# Fitting a nanobody to a DUF6869 protein

How does a binder cover a surface where oily side chains lie among acidic ones? Burying leucine is generally favorable, but burying aspartate strips away water that polar partners must replace. This mostly helical site on a DUF6869 domain-containing protein from Rhodobacterales poses both problems at once.

Target sequence: MIPRATVAAALDLPADTDALPEGDLPVDRLARRMLDAMARPDTDETNLWTLDLFHHLCRSAPDLALDTVLAMLDAAPDSAAEIGAGPLTDLMTASGAEVIDRIEGDDRPALTDALREVDATTFEHPFLRARIEAAQG

Starting nanobody: EVQLLESGGGEVQPGGSLRLSCAASGFKIDNYSMSWYRQAPGKQREWVSHIFSVMLPHYAESVKGRFTISRDNAKNTLYLQMSSLRAEDTAVYYCARVRLVKGSSSYVWGQGTLVTVKP

Predicted starting complex, target first:
């Protein structure tokens, strides 16, 4: 669950905004909306905000961002390359140190596939870079 | 004040190349989805390309393989590299900052830059 106030803040909306649905946002719903946004950005503008929310979560709530990546991989394992090149790269760039333990402990083949799209050479921290490289296999 | 300033338009021969730039001020471009749109004479404005805040580019089918969207976060600048240009690419090109939320959607538009591909 992603708190409604978090969604509003990420989108530069007031906490009491009427522009958002009532209640908190389930991670699996966010994941499905992100997959739709990534597949149809030119014909379905309804879900584009989810990518901005996810970018915010990478920095403000890295564990929720990782939960969302894993939910995307479970729902669309054939999209692992795109999930790796976009959302997972954004998460690792922003908060890789905070999530690398969980990534190392996860054995989903789709996560390994997504990780291979993360360019480890762009990471300045040599210990994080080495751990990313090891997780890529 | 939020502003987008396009440049790099001009005349080219068919098969030629141009690089469009969009300098942003008043916000950081990596925090938003950024887009290129175009409007040919007598037509509606149409989407060309999008780069999401999560770093993924996306392209209209008519430009795939010929156009590349990118950004330089240090310069706060969005780019569109256009190659293999055709007469039908002639249009005014606009960059846009996009936030779409039901009931609170916003677009910030640049002034546009003209691209003319001579027949």
């Amino acid at each position: 669950m992603i708190p409604r106030a978090t969604v509003a803040a990420a989108l530069d909306l007031p906490a009491d905004t009427d522009a958002l649905p009532e209640g908190d946002l389930p991670v699996d719903r966010l994941a499905r909306r992100m997959l739709d946004a990534m597949a149809r950005p030119d014909t379905d503008e309804t879900n584009l905000w989810t990518l901005d929310l996810f970018h915010h979560l990478c920095r403000s709530a890295p564990d929720l961002a990782l939960d969302t990546v894993l939910a995307m991989l479970d729902a669309a394992p054939d999209s692992a390359a795109e999930i790796g090149a976009g959302p997972l790269t954004d998460l690792m760039t922003a908060s890789g140190a905070e999530v690398i333990d969980r990534i190392e402990g996860d054995d989903r083949p789709a996560l390994t596939d997504a990780l291979r799209e993360v360019d480890a050479t762009t990471f300045e921290h040599p210990f994080l870079r080495a751990r990313i490289e090891a997780a890529q296999g | 004040e939020v502003q987008l300033l396009e440049s790099g338009g001009g005349e080219v021969q068919p098969g030629g190349s141009l690089r469009l730039s969009c300098a942003a001020s008043g916000f950081k471009i990596d925090n938003y989805s950024m887009s290129w749109y175009r409007q040919a004479p007598g037509k509606q404005r149409e989407w060309v390309s999008h780069i999401f805040s999560v770093m993924l580019p996306h392209y209209a089918e008519s430009v795939k393989g010929r156009f590349t969207i990118s950004r330089d976060n240090a310069k706060n600048t969005l780019y569109l590299q256009m190659s293999s240009l055709r007469a039908e690419d002639t249009a005014v090109y606009y960059c846009a900052r996009v936030r779409l939320v039901k009931g609170s959607s916003s677009y910030v538009w640049g002034q546009g830059t003209l691209v003319t591909v001579k027949p």

Every structure and outcome here is computed, and none has been measured. Numbering runs sequentially along each chain rather than by an antibody scheme. Mutations are always in the binder, and each variant is built on the running best, initially the starting nanobody.

## 1. S53V and L100I

What happens with S53V in CDR2 and L100I in CDR3? Predicted affinity is lower, so neither is kept. Binder S53 hydrogen-bonds to target L51, D52 and H55, whereas valine merely rests against H55. I100 adds a backbone hydrogen bond to target W49, which may be too little to repay the lost polar network.

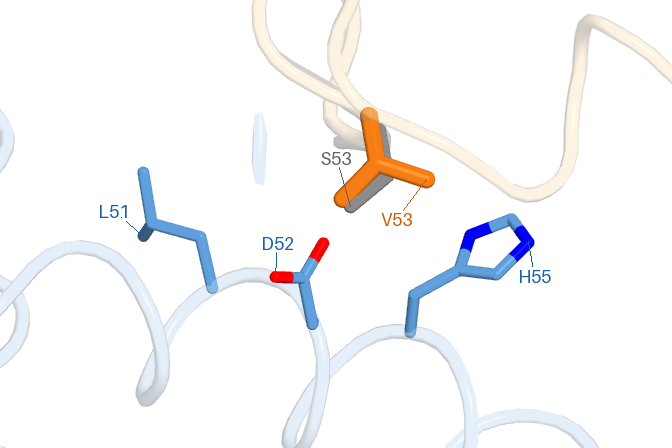
S53V beside target L51, D52 and H55, with the old side chain gray, the new one orange and the target's residues blue. Throughout, dashed lines are the polar contacts of just the one model drawn; only those that persist from model to model count as bonds in the text.

## 2. F52W and V54K

How does CDR2 respond to F52W and V54K? The variant is expected to be a far weaker binder. Binder F52 normally lies against target P41, L48 and L51, and binder V54 against target F54, G86, P87 and D90. No reliable pose emerges, so poor tolerance of bulk or charge in this largely nonpolar patch is only an inference.

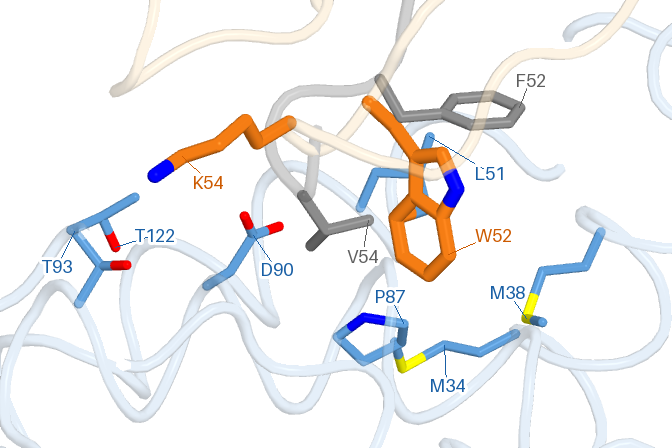
F52W and V54K near target M38, L51, P87 and D90.

## 3. D30Y and L56P

What about D30Y in CDR1 with L56P in CDR2? The modelled interface deteriorates. Binder position 30 trades a backbone hydrogen bond to target H55 for packing, while proline gives up leucine's contacts with target M38, E82, A85 and G86. Proline may also distort the loop, since binder F52 and S53 change partners.

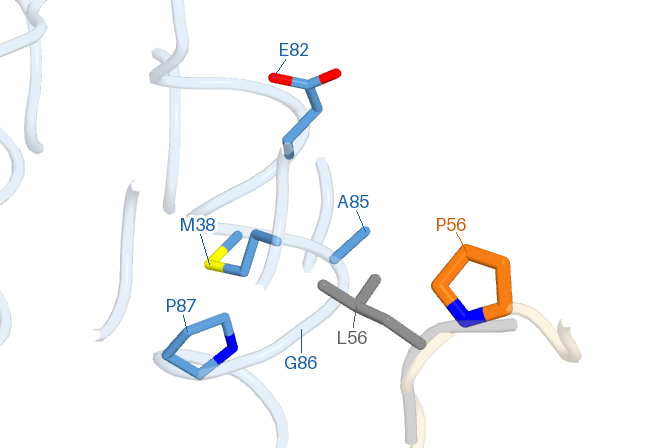
L56P with target M38, E82, A85 and G86.

## 4. L100Y and V101W

What do the aromatic mutations L100Y and V101W do in CDR3? They are expected to hurt badly. The original leucine touches target E45 and L48, and the valine fits against target L13, A19 and W49. The rings may be too large, though the variant cannot be placed with confidence.

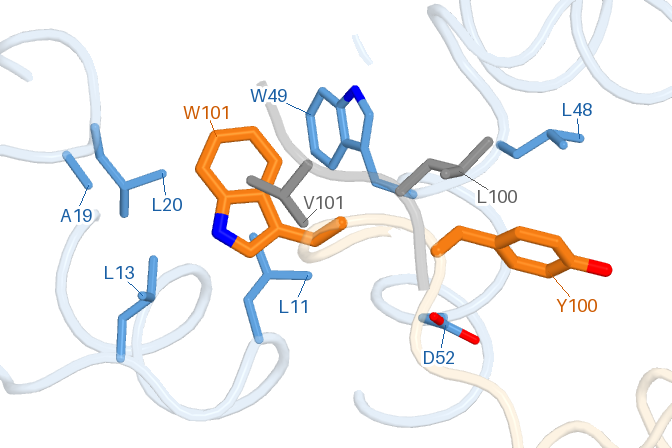
L100Y and V101W among target L13, A19, L48 and W49.

## 5. D30R and S33N

Suppose CDR1 takes D30R and S33N: what follows? Predicted affinity is much lower. In the running best, the backbone of D30 bonds to target H55, and binder S33 just grazes target D52. The variant has no dependable pose, and those modest contacts do not explain so large a loss.

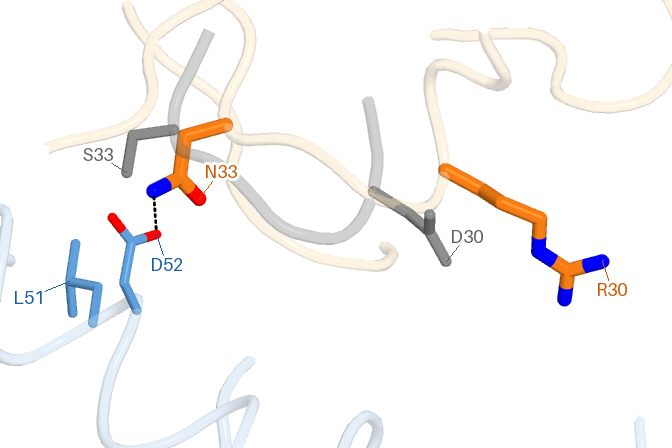
D30R and S33N with target L51 and D52.

## 6. L56K and L100K

How do the lysines of L56K and L100K fare? Predicted affinity is about unchanged, and the running best stays. K56 only brushes target E82, and K100 keeps target E45 but loses L48. Nearby acids plausibly make lysine acceptable, and new packing by binder H50, F52 and V54 may compensate. Neither leucine seems indispensable.

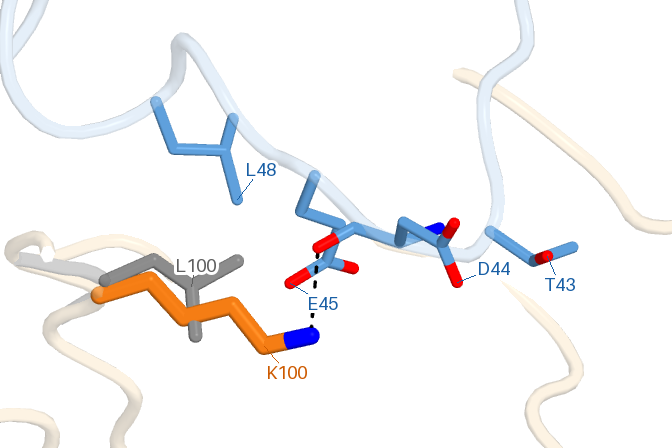
L100K near target D44, E45 and L48.

## 7. M55N and V101W

What if M55N in CDR2 accompanies V101W? This variant is predicted to bind far more weakly. Binder M55 only skims target T89 and D90, while binder V101 nestles against target W49. Both variants carrying W101 lack a trustworthy pose, which casts suspicion on tryptophan without isolating it.

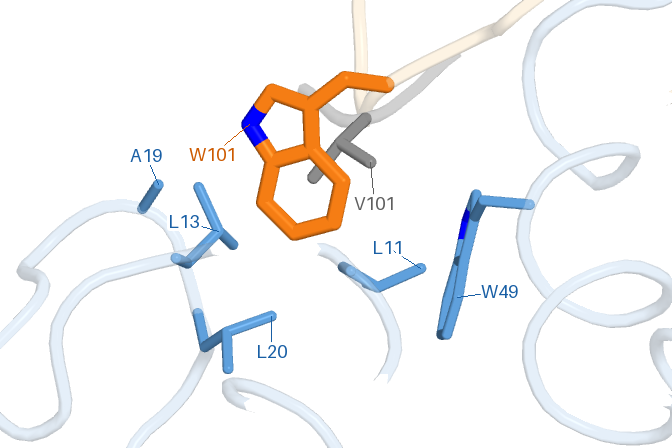
V101W among target L13, A19, L20 and W49.

## 8. L100I and K102N

Where do L100I and K102N take CDR3? The variant is predicted to bind more tightly and becomes the running best, carrying both forward. Isoleucine keeps target E45 and exchanges L48 for T46. Lysine hardly reached target A19, but the shorter asparagine packs there and hydrogen-bonds to its backbone, a natural role for an amide. That bond may drive the gain, though the mutations arrive together.

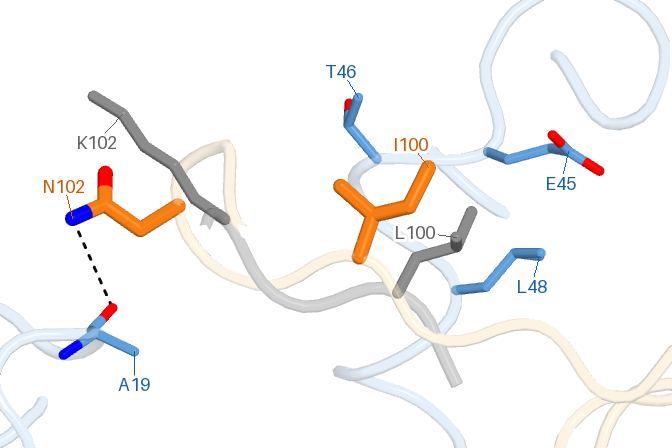
L100I and K102N with target A19, E45, T46 and L48.

## 9. D30E and H50L

What comes of D30E in CDR1 and H50L in CDR2? The modelled interface improves, and both join the running best. E30 retains only its backbone bond to target H55. Leucine drops histidine's contacts with target P41 but stays against target L48, while binder F52 regains P41. A nonpolar neighbor may suit L48 better, although the contacts do not clearly explain the gain.

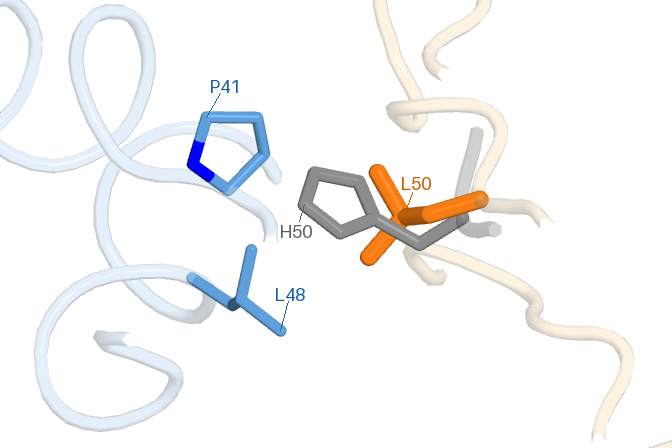
H50L beside target P41 and L48.

## 10. S33H and R99V

How does S33H in CDR1 combine with R99V in CDR3? The pair is expected to hurt. Binder R99 forms salt bridges with target D12 and D52 and bonds to the backbone of target L11; valine keeps only packing on L11. H33 adds a hydrogen bond to target D52 and binder R97 picks up D12, apparently without making up the difference.

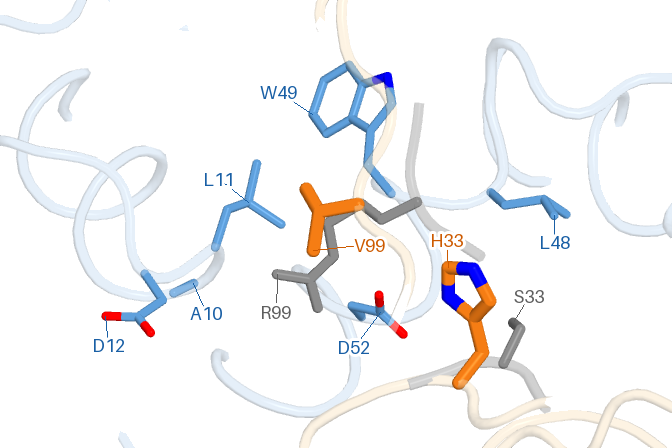
S33H and R99V with target L11, D12, L48 and D52.

## 11. N31Y and Y107H

Do N31Y in CDR1 and Y107H in CDR3 change anything? The variant is predicted to bind about as tightly and is not adopted. Y31 packs against target H55 and H56, where asparagine made little contact, and H107 preserves the hydrogen bond to target E45. Lost polar contacts at binder S53 and R99 may cancel the added packing.

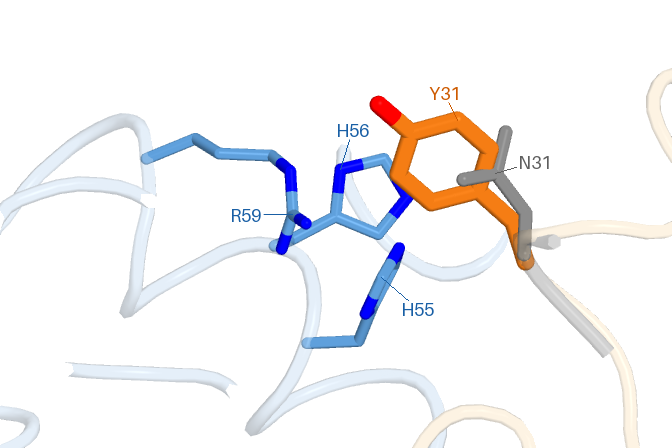
N31Y near target H55, H56 and R59.

## 12. Y32H and V54F

What should we expect from Y32H in CDR1 and V54F in CDR2? Predicted affinity is lower. Binder position 32 switches its hydrogen bond from target D12 to D52. Phenylalanine keeps valine's partners and adds target L51, but the pose shifts and binder E30 and S33 lose contacts. A local gain may thus cost the overall fit.

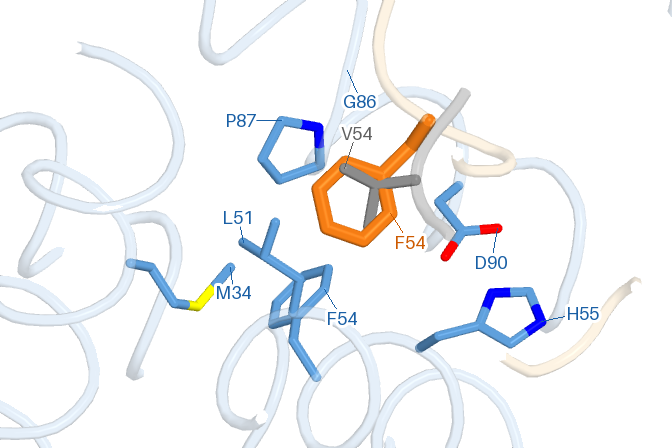
Binder V54F among target L51, F54, G86, P87 and D90.

## 13. S33V and S53M

What if serines in CDR1 and CDR2 turn nonpolar, through S33V and S53M? The modelled interface deteriorates sharply. V33 loses serine's packing on target L48 and its backbone bond to target D52. M53 touches target H55 and D90 but makes none of serine's hydrogen bonds, probably leaving D52 short of polar partners.

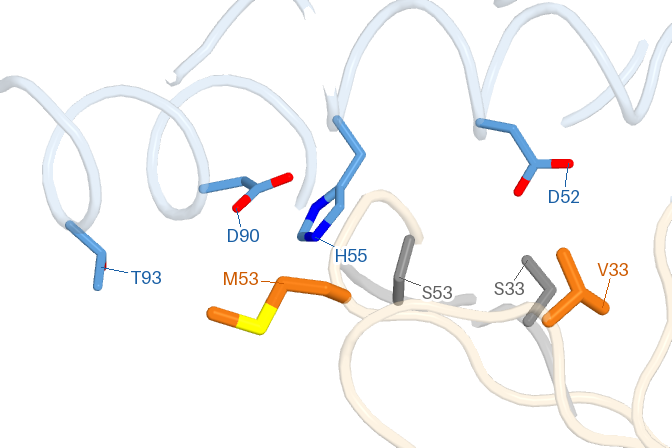
S33V and S53M near target D52, H55 and D90, with the old binder laid onto the new pose.

## 14. S33Y and R99D

How do S33Y and R99D fare together? The result is expected to be a much weaker binder. Aspartate puts negative charge where arginine paired with target D12 and D52, and tyrosine adds bulk where serine met target L48. Repulsion and crowding are reasonable guesses, but the pose is too uncertain to confirm either.

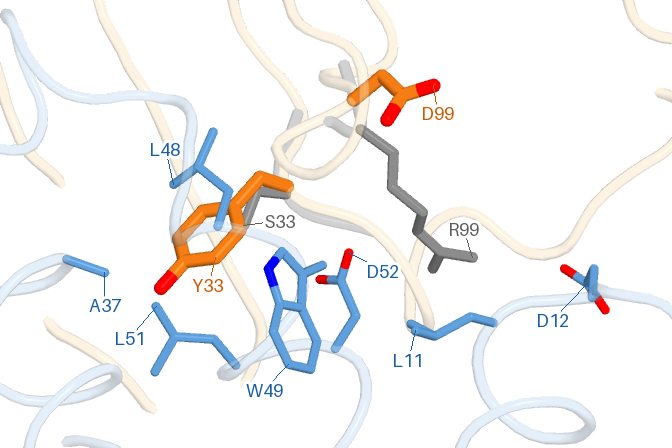
S33Y and R99D laid onto the earlier design's pose, near target D12, L48 and D52.

## 15. S53H and R99G

And S53H with R99G? Predicted affinity is far lower. Glycine removes the side chain that bridges target D12 and D52, while histidine replaces the small hydroxyl-bearing residue that also serves D52. No convincing pose is found, perhaps because that acid loses both partners at once.

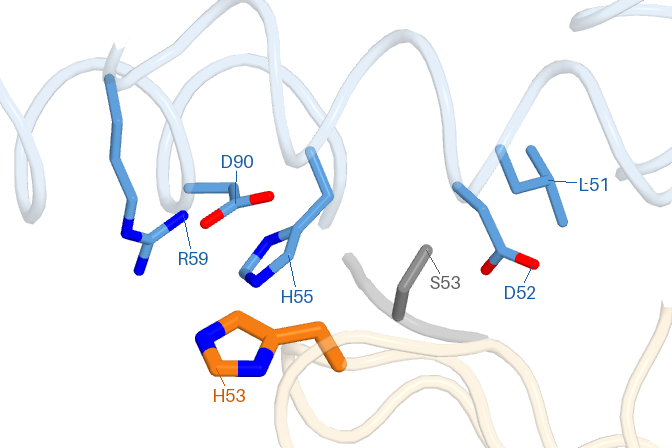
S53H with target L51, D52 and H55.

## 16. L50D and R99K

What is the effect of L50D with R99K? They are expected to hurt greatly. Aspartate brings charge to where leucine covered target L48. Lysine stays positive but lacks arginine's broad, flat group for spanning target D12 and D52. With no reliable pose and neither mutation tested alone, either could be responsible.

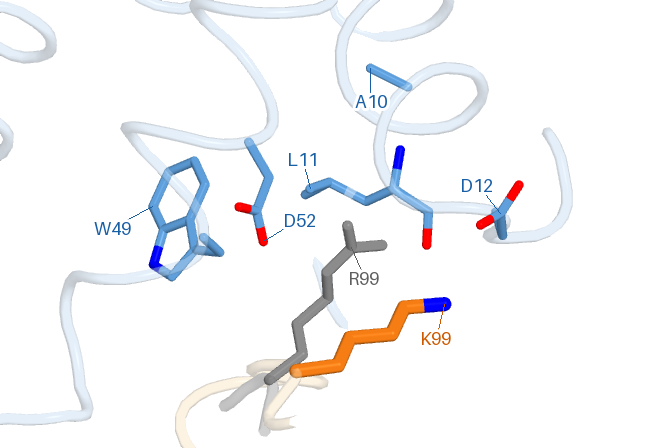
R99K laid onto the earlier design's pose, near target L11, D12 and D52.

## 17. S53V and L56P

What happens when S53V and L56P meet in CDR2? The variant is predicted to bind much more weakly. Valine again touches target H55 without serine's bonds to target L51 and D52, and proline lets go of target E82, A85 and G86. Since lysine was tolerated at binder position 56, the missing hydroxyl or proline's rigidity seems a likelier cause than lost leucine packing.

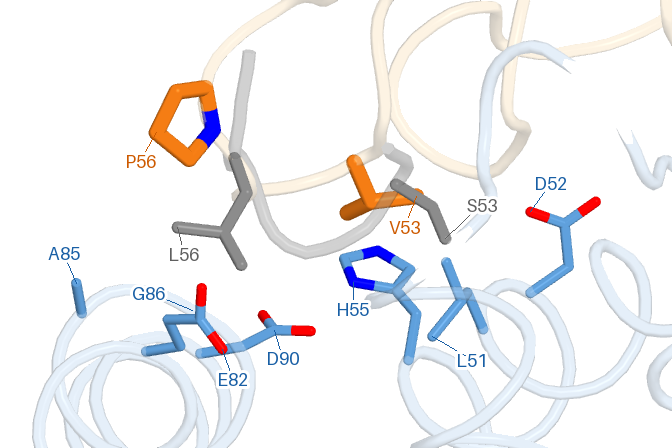
S53V and L56P with target L51, D52, H55, E82 and G86.

## 18. S33Y and I100N

What does S33Y do alongside I100N? The modelled interface deteriorates greatly. Y33 packs against target L48, L51 and D52, and bonds to the L48 backbone instead of to D52. N100 leaves target E45 and T46 for L48. Binder L50 loses target L48 and framework Y37 loses target E45, suggesting that the newcomers displace useful contacts.

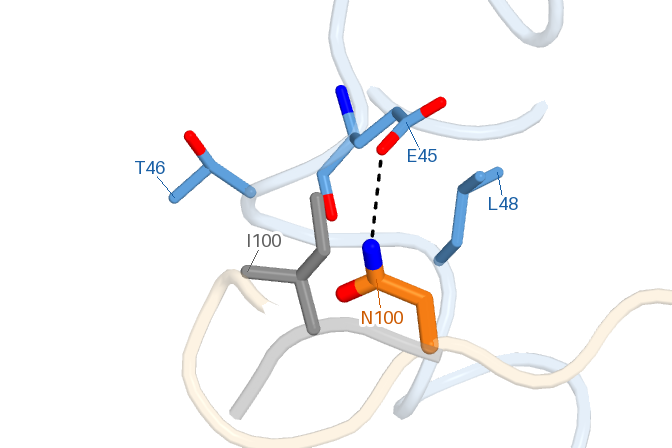
I100N beside target E45, T46 and L48.

## What this target wants

The best design is variant 9, which carries D30E, H50L, L100I and K102N. It has a confidently modelled interface and is expected to be a far stronger binder than the start.

Final sequence: EVQLLESGGGEVQPGGSLRLSCAASGFKIENYSMSWYRQAPGKQREWVSLIFSVMLPHYAESVKGRFTISRDNAKNTLYLQMSSLRAEDTAVYYCARVRIVNGSSSYVWGQGTLVTVKP

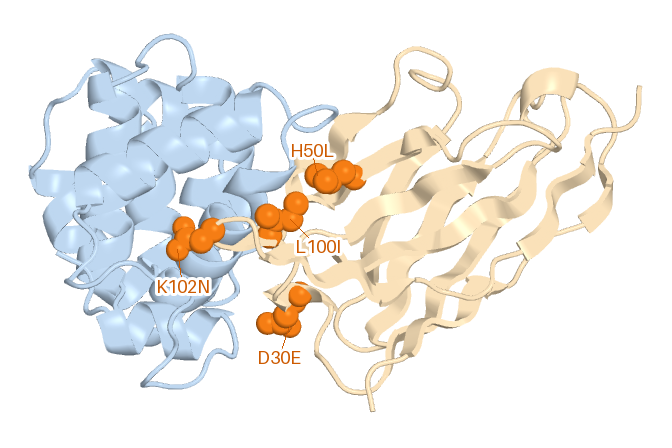
The final complex, with the target pale blue, the binder pale orange and the side chains that differ from the start as orange spheres.

Because mutations came in pairs, individual preferences remain inferences. The predictions favor a polar center around target D52, served by arginine at binder position 99 and small serines at 33 and 53. Binder R99 and Y32 also hold target D12.

Around that center, they favor nonpolar side chains that fit without crowding: binder L50 and F52 on target L48, binder V54 by target P87, binder I100 against target E45 and T46, and binder V101 on target W49. An amide at binder position 102 suits the backbone of target A19, while binder positions 31, 56, 100 and 107 allow some variation.

The predictions argue against replacing binder R99, enlarging positions 33, 53, 54 or 101, or placing an acid at 50 or proline at 56. They favor satisfying the target's acids and backbone over simply covering more of its surface.